# Nanobody mutations against the ribonuclease P protein

The target is the ribonuclease P protein component from Gammaproteobacteria.

Target sequence: MVSFSFPRQRRLLSAGDFRHVFDQACYKAYCPGLLLLAAPSQTEETRLGFVIGKKHVRLAVNRNRIKRVVRDSFRHHQHDLPPLDIIVLAVKGAANIDTQQLHGQLDKAWRQLCRKAQTKSHQDGQAPKTRNRAAKHQA

Starting nanobody, numbered sequentially along its chain: EVQLVESGGGLVQAGGSLRLFCAASGFTVGDYSIAWLRQAPGKRREWVALISSFGYLFYADSVKDRFTISRDNAKNTVSLQMNSLKPEDTAIYFCARREPGGYKLWGQGTQVTVSS

Backbone model:
């Protein structure tokens, strides 16, 4: 019997989910101490997972703090992201992450992922421009 | 009252083209990210294309270079031009408003059938 459950759709949960991203990653963004790897989502939702190990961030409380800040930032930006499977990895320098500034750094990283994931294609005169804000709100 | 209504579906031969429309009421379409999704019989619903609130365009790999999403702010619509259609594109197509909580506002769907 298959149980209906919707609440888990935002998380990468299985080893297969993580392997998909590592195998198929085609976009990345960087902030100090963190690498964001993204592949096209295997679902219709944008999903988030973490690889933040003791090697880079020794104390569990600090790993959990980083994850909490990243999740909060993701919640504010995920509606403008395409469906991506995203892994946030700790890399060299993760022990020195300043979580007070991390939100601003992540804001830039989400925008970088959007720009890299954008597909250039022909459309009927509605391509994005540097002043697209005015055209988008005037209709 | 806030709603989305799809139109433009139908029967078309493989290799043909079709244009779908998503008309928005009760909100300005340009203020939101609007997506097209589709669901084939017996399959999970899948994302097809997205136009972000900032005007960026995104496509699923299976439709890249064949489908084009666009927005008409004067008519308050989003459209999906579908070229080089294949039988595997057969599905009910939905437009949906993307929100922080996921896809919260949906249209009723329009059927697209591609015969071989």
């Amino acid at each position: 019997m298959v149980s209906f459950s919707f609440p888990r759709q935002r998380r990468l949960l299985s080893a297969g989910d993580f392997r998909h991203v590592f195998d198929q990653a085609c976009y990345k963004a960087y902030c100090p101490g963190l690498l964001l790897l993204a592949a096209p989502s295997q679902t219709e939702e944008t999903r988030l997972g973490f690889v933040i190990g003791k090697k880079h961030v020794r104390l569990a409380v600090n790993r959990n703090r980083i994850k909490r800040v990243v999740r909060d930032s993701f919640r504010h930006h995920q509606h403008d992201l395409p469906p991506l499977d995203i892994i946030v990895l700790a890399v060299k320098g993760a022990a020195n992450i300043d979580t007070q500034q991390l939100h601003g750094q992540l804001d830039k990283a989400w925008r970088q992922l959007c720009r890299k994931a954008q597909t250039k294609s022909h459309q009927d005169g509605q391509a994005p421009k540097t002043r697209n804000r005015a055209a988008k709100h005037q209709a | 009252e806030v709603q989305l209504v799809e139109s433009g579906g139908g029967l078309v031969q493989a290799g043909g083209s079709l244009r779908l429309f998503c008309a928005a009421s009760g909100f300005t379409v340009g203020d939101y990210s609007i997506a097209w999704l589709r669901q084939a019989p017996g399959k999970r619903r899948e994302w097809v294309a997205l136009i972000s609130s900032f005007g960026y365009l995104f496509y699923a790999d299976s439709v890249k270079d064949r489908f084009t999403i666009s927005r008409d702010n004067a008519k308050n619509t989003v459209s999906l031009q579908m070229n080089s259609l294949k039988p595997e594109d057969t599905a009910i197509y939905f437009c949906a408003r993307r929100e922080p909580g996921g896809y919260k506002l949906w249209g009723q769907g329009t059927q697209v059938t591609v015969s071989s």

All structures and binding effects here are computed estimates that experiments would have to confirm.

## CDR2 position 58 and the CDR1 loop

The first variant carries F58->H in the binder's CDR2, where phenylalanine rests against target P82, C114, A117 and Q118. The mutation is expected to weaken binding greatly, and F58 stays. No reliable complex emerges, so the reason must be inferred: histidine's smaller, more polar ring probably suits this largely nonpolar patch poorly.

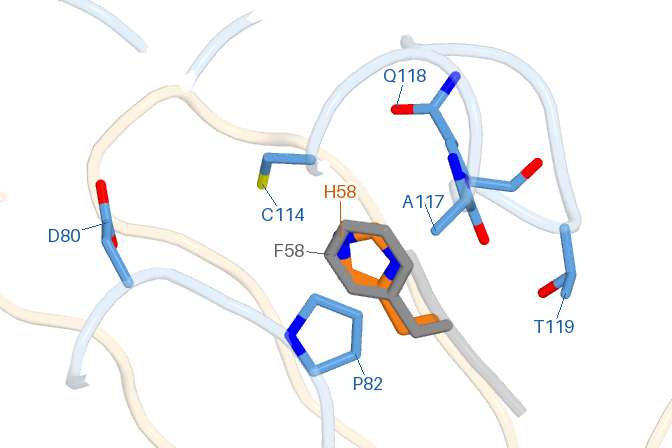
F58->H is shown with the old side chain in gray, the new one in orange, and target residues, including P82, C114, A117 and Q118, in blue. The close-ups each come from a single predicted structure, whose polar contacts are dashed; the text follows the consensus of the predictions, so the two can differ.

The next variant pairs D31->S in CDR1 with F58->L. Binder D31 has no lasting contact with the target, while F58 covers the patch around target P82. Predicted binding deteriorates sharply against the best design so far, still the starting sequence, and neither mutation is kept. The binder cannot be placed with confidence, and this variant alone cannot divide the blame.

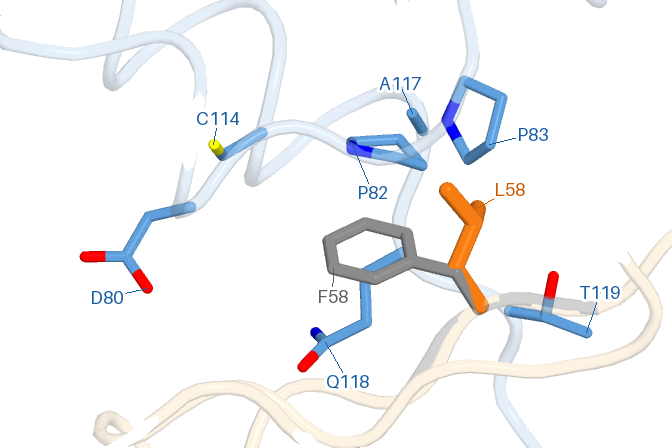
F58->L is overlaid on the earlier pose, near target P82, C114, A117 and Q118.

G30->S changes another CDR1 residue with no persistent target contact. Predicted binding moves neither clearly up nor down, and G30 is retained. The pose shifts and binder R45 gains a salt bridge with target E44, but the serine itself finds no steady partner, which may be why it matters little.

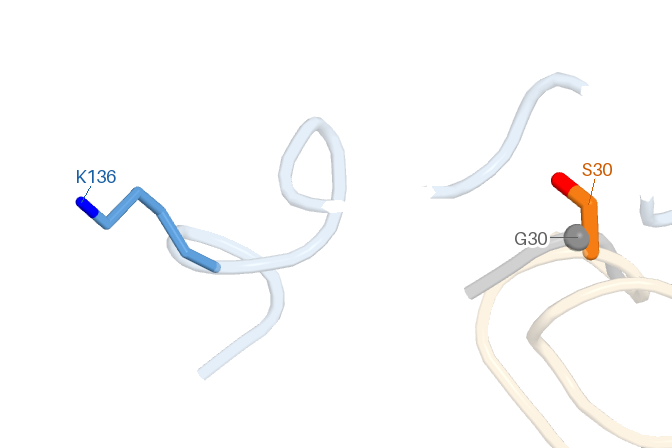
G30->S is shown with target K136.

F58->L now appears alone, replacing the ring that lies against target P82 and C114. It is expected to weaken binding severely and is dropped. No dependable pose results, so the leucine is enough to cause a large loss without D31->S. Leucine is hydrophobic, which suggests that the patch also calls for the breadth or flatness of a ring.

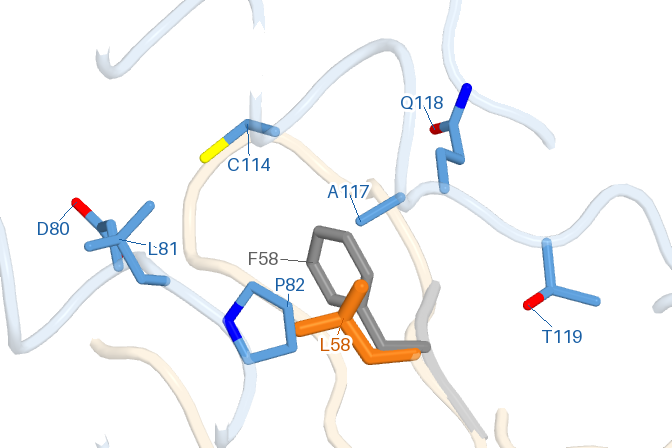
F58->L alone is overlaid on the earlier pose, beside target L81, P82, C114 and Q118.

F58->I offers isoleucine to the same target patch of P82, C114, A117 and Q118. Modelled binding falls far below that of the best design so far, and F58 again remains. The placement is uncertain here too. Isoleucine branches close to the backbone and, like leucine, probably cannot cover the surface that a six-membered aromatic ring does.

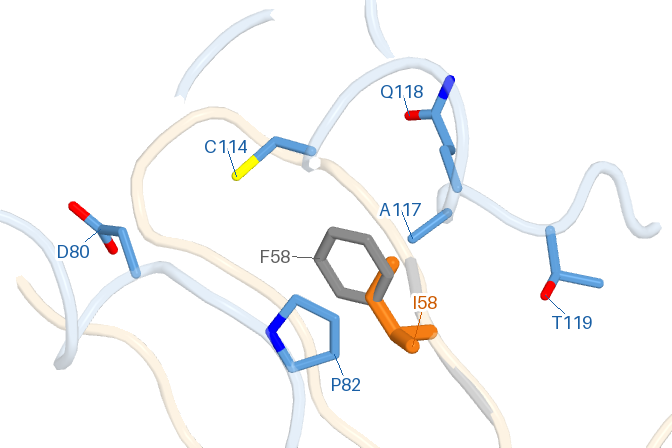
F58->I is overlaid on the earlier pose, with target P82, C114, A117 and Q118.

## CDR3 and CDR1 around target Q78 and H79

G102->W alters a CDR3 glycine that only grazes target R10, E45 and Q78. The predicted direction for binding is steeply upward, and this variant becomes the best design so far. The tryptophan lies against target F6, P7, R10, F74, R75 and Q78 and hydrogen bonds to the backbone of target S5. It probably helps by filling space between the target's N-terminal loop and a helix, burying surface that glycine cannot reach.

The pose also shifts. The backbone of binder G101 gains hydrogen bonds to target Q78 and the R75 backbone, while binder R98 loses its bond to target T46 and binder Y103 lets go of target E44.

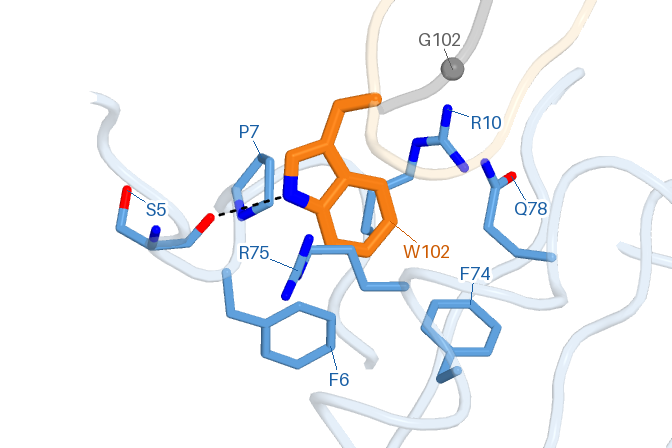
G102->W is shown among target S5, F6, P7, R10, F74, R75 and Q78, with the old binder overlaid on the new pose.

With W102 in place, P100->E replaces a CDR3 proline that sits against target H76 and H79. The mutation is expected to weaken binding greatly, so the proline stays. There is no trustworthy pose to inspect. Proline restricts the backbone, and a flexible, charged glutamate may both loosen the loop and give up the fit against the histidines.

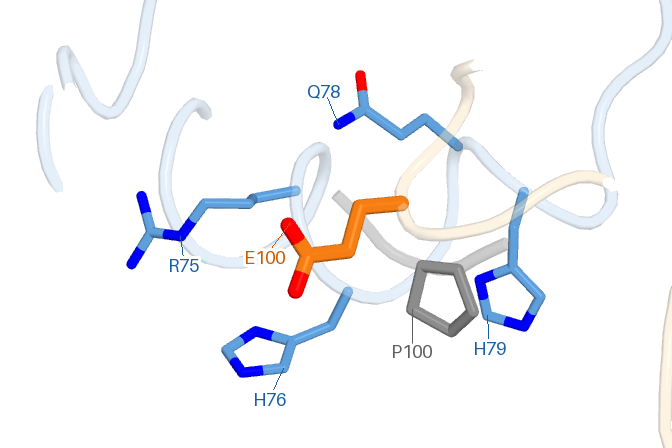
P100->E is shown beside target R75, H76, Q78 and H79.

S33->N changes a CDR1 serine that hydrogen bonds to the backbone of target H79. Computed binding deteriorates steeply relative to the best design so far, and S33 is kept. The variant yields no convincing complex. Asparagine can also form hydrogen bonds, so the likely difficulty is fitting a larger group where the short hydroxyl already reaches the target.

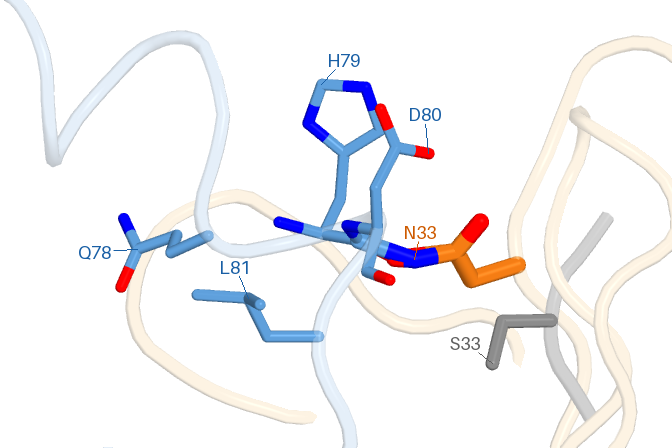
S33->N is shown with target Q78, H79, D80 and L81.

K104->R exchanges one positive CDR3 side chain for another. The lysine forms a salt bridge with target E45 and lies near the like charge of target R10. Predicted binding moves upward, and R104 is carried forward. Arginine retains both relationships and adds a hydrogen bond to target Q78, plausibly because its broad guanidinium group can serve several partners at once. Nearby, binder R98 gains a salt bridge with target E45 and a hydrogen bond to the target's H79 backbone, and the backbone of binder W102 bonds to target R10.

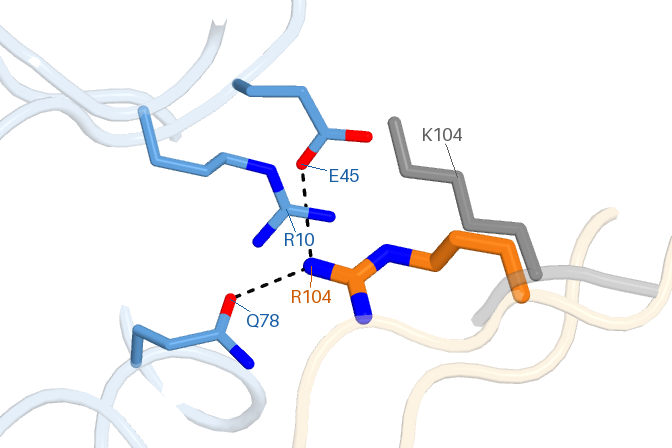
K104->R is shown with target R10, E45 and Q78.

## CDR2 at target C114 and CDR3 near target E45

F58->Y and E99->Q come together in the next variant. Binder F58 still contacts target P82, C114, A117 and Q118, while E99 in CDR3 only brushes target Q78 and H79. The pair is expected to improve binding, and both mutations enter the best design so far.

Tyrosine preserves the ring's contacts and adds a hydrogen bond to the backbone of target C114. Binder Q99 remains marginal, and binder L50 loses its packing against target P82. The new hydrogen bond is an attractive explanation, but removing a negative charge could also contribute, and neither mutation is tested alone.

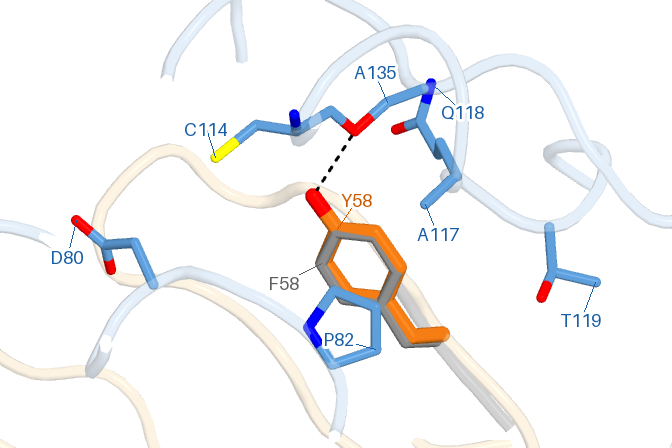
F58->Y is shown with target residues including P82, C114, A117 and Q118.

Another variant combines R98->Y with W102->G. Binder R98 pairs with target E45, lies against H79 and bonds to the L81 backbone, while binder W102 occupies the site around target F6, R10 and F74. The computed direction for binding is sharply downward, and both mutations are discarded. No reliable pose is found. Returning to glycine presumably forfeits the earlier gain at position 102, and tyrosine cannot form the salt bridge, but their separate costs are unknown.

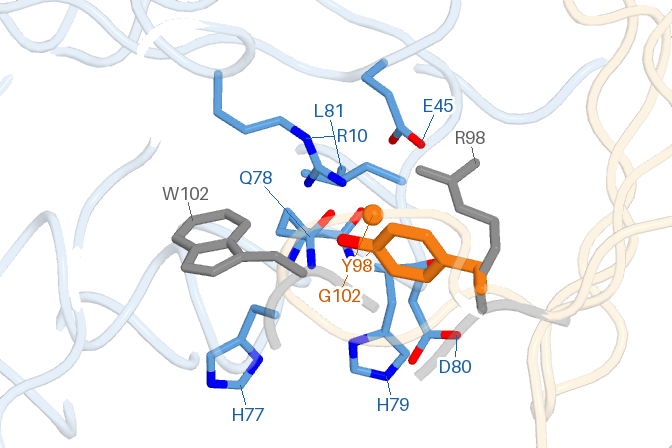
W102->G and R98->Y are overlaid on the earlier pose, near target R10, E45, Q78, H79 and L81.

R104->N replaces the binder arginine that engages target E45 and Q78 close to R10. It is expected to weaken binding severely, so R104 stays. Asparagine makes only glancing contact with target R10 and E45. The pose shifts, separating binder P100 from target H76 and breaking the backbone bond between binder G101 and target R75. Any relief from charge repulsion seems outweighed by the loss of a long, positive side chain.

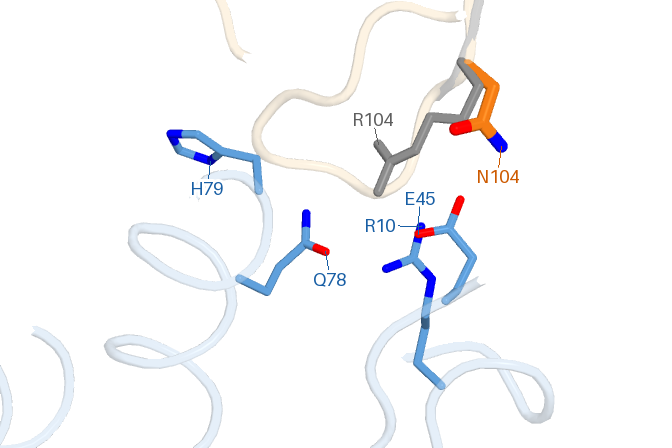
R104->N is shown with target R10, E45, Q78 and H79.

## The target loop around D80

S33->F returns to the CDR1 serine, which now hydrogen bonds to target D80 as well as the H79 backbone. Predicted binding drops far below that of the best design so far, and the serine is retained. The binder has no well-defined placement. Phenylalanine is bulky and lacks a hydroxyl, and together with the asparagine result this suggests that there is little spare room here.

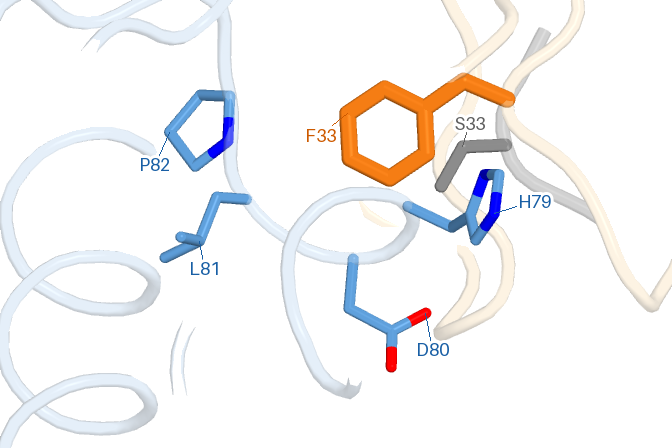
S33->F is shown beside target H79, D80, L81 and P82.

L50->S changes a CDR2 leucine that only skims target D80, L81 and P82. Modelled binding shows no clear movement in either direction, and L50 stays. Serine makes no lasting target contact. Binder S33, S52 and F54 gain packing against target H79, D80 and C114, respectively, while binder S33 loses its hydrogen bond to target D80 and binder R104 its salt bridge with target E45. These changes may offset one another, and the leucine itself appears to contribute little.

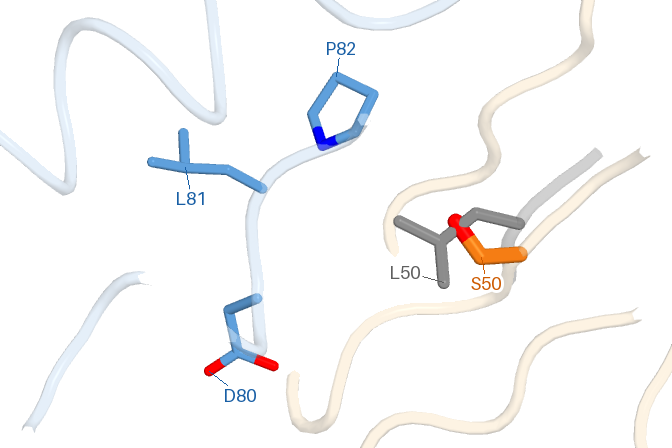
L50->S is shown with target D80, L81 and P82.

## CDR2 near target Q118 and T119, and the base of CDR3

Y56->I replaces a CDR2 tyrosine that lies along target C114, R115 and Q118. The mutation is expected to weaken binding and is not kept. Isoleucine holds on to target Q118 only. Its shorter, branched side chain probably cannot span this stretch of the target as the aromatic ring does.

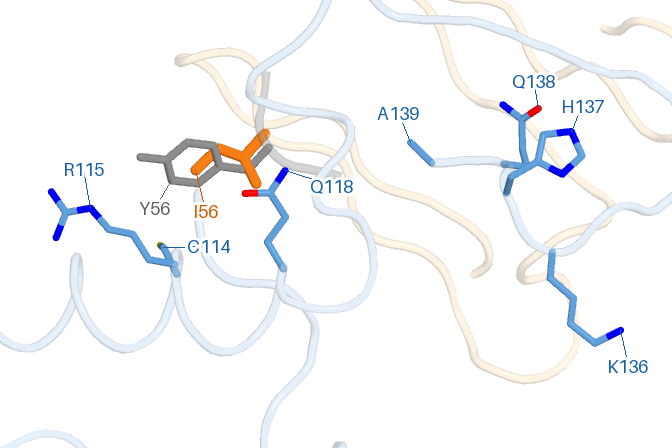
Y56->I is shown with target residues including C114, R115 and Q118.

Y59->W is next paired with R98->N. Binder Y59 rests on target T119 and hydrogen bonds to it through its own backbone, while binder R98 engages target E45, H79 and L81. Predicted binding deteriorates greatly against the best design so far, and neither mutation is adopted.

Binder W59 scarcely reaches target S121, and binder N98 keeps only the contact with target H79. In the shifted pose, binder L37 and P100 leave target E44 and H76, respectively, and binder L57 loses its backbone bond with target T119. Contacts disappear around both mutations, so either or both may be responsible.

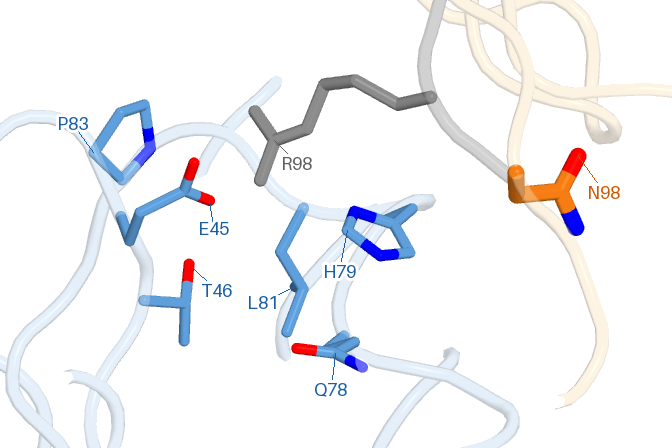
R98->N is shown with target residues including E45, Q78, H79 and L81.

## The whole interface

The best design overall carries F58->Y, E99->Q, G102->W and K104->R. It is predicted to bind far better than the starting nanobody, and its interface is modelled with confidence.

Final sequence: EVQLVESGGGLVQAGGSLRLFCAASGFTVGDYSIAWLRQAPGKRREWVALISSFGYLYYADSVKDRFTISRDNAKNTVSLQMNSLKPEDTAIYFCARRQPGWYRLWGQGTQVTVSS

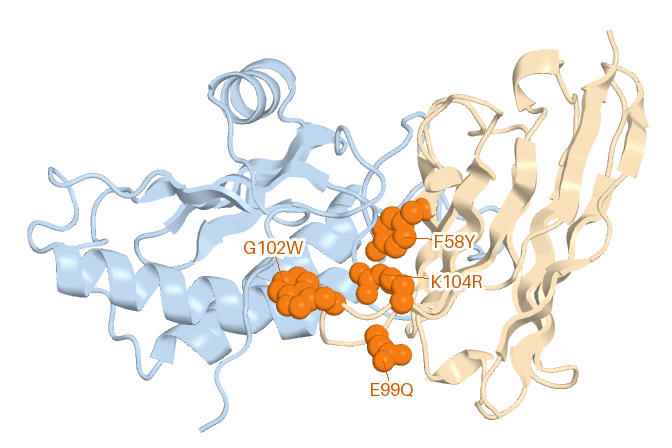
The whole final complex is shown with the target in pale blue, the binder in pale orange, and the side chains that differ from the start as orange spheres.

For this target, the predictions favor aromatic side chains at specific binder positions. Tryptophan at 102, lying between the target's N-terminal loop and the helix bearing F74 and Q78, gives the largest predicted gain. Position 58 suits phenylalanine or tyrosine against target P82 and C114, with tyrosine also able to bond to the target backbone. Tyrosine at 56 extends this coverage to target R115.

Between these patches, the predictions favor arginine at binder position 104, reaching target E45 and Q78, proline at 100 against the target's histidines, and a small serine at 33 beside target H79 and D80. Binder R98 also looks worth preserving, although it is changed only alongside other mutations. The modelled interface further includes binder S53 and F54 at target D80, and binder L57 and Y59 at target T119, none of them tested individually.

The predictions argue against histidine or aliphatic residues at binder position 58, isoleucine at 56, larger side chains at 33, glutamate at 100, glycine at 102 and a short, neutral asparagine at 104. Serine at 30 or 50, where the binder makes little contact, appears tolerated but offers no predicted benefit.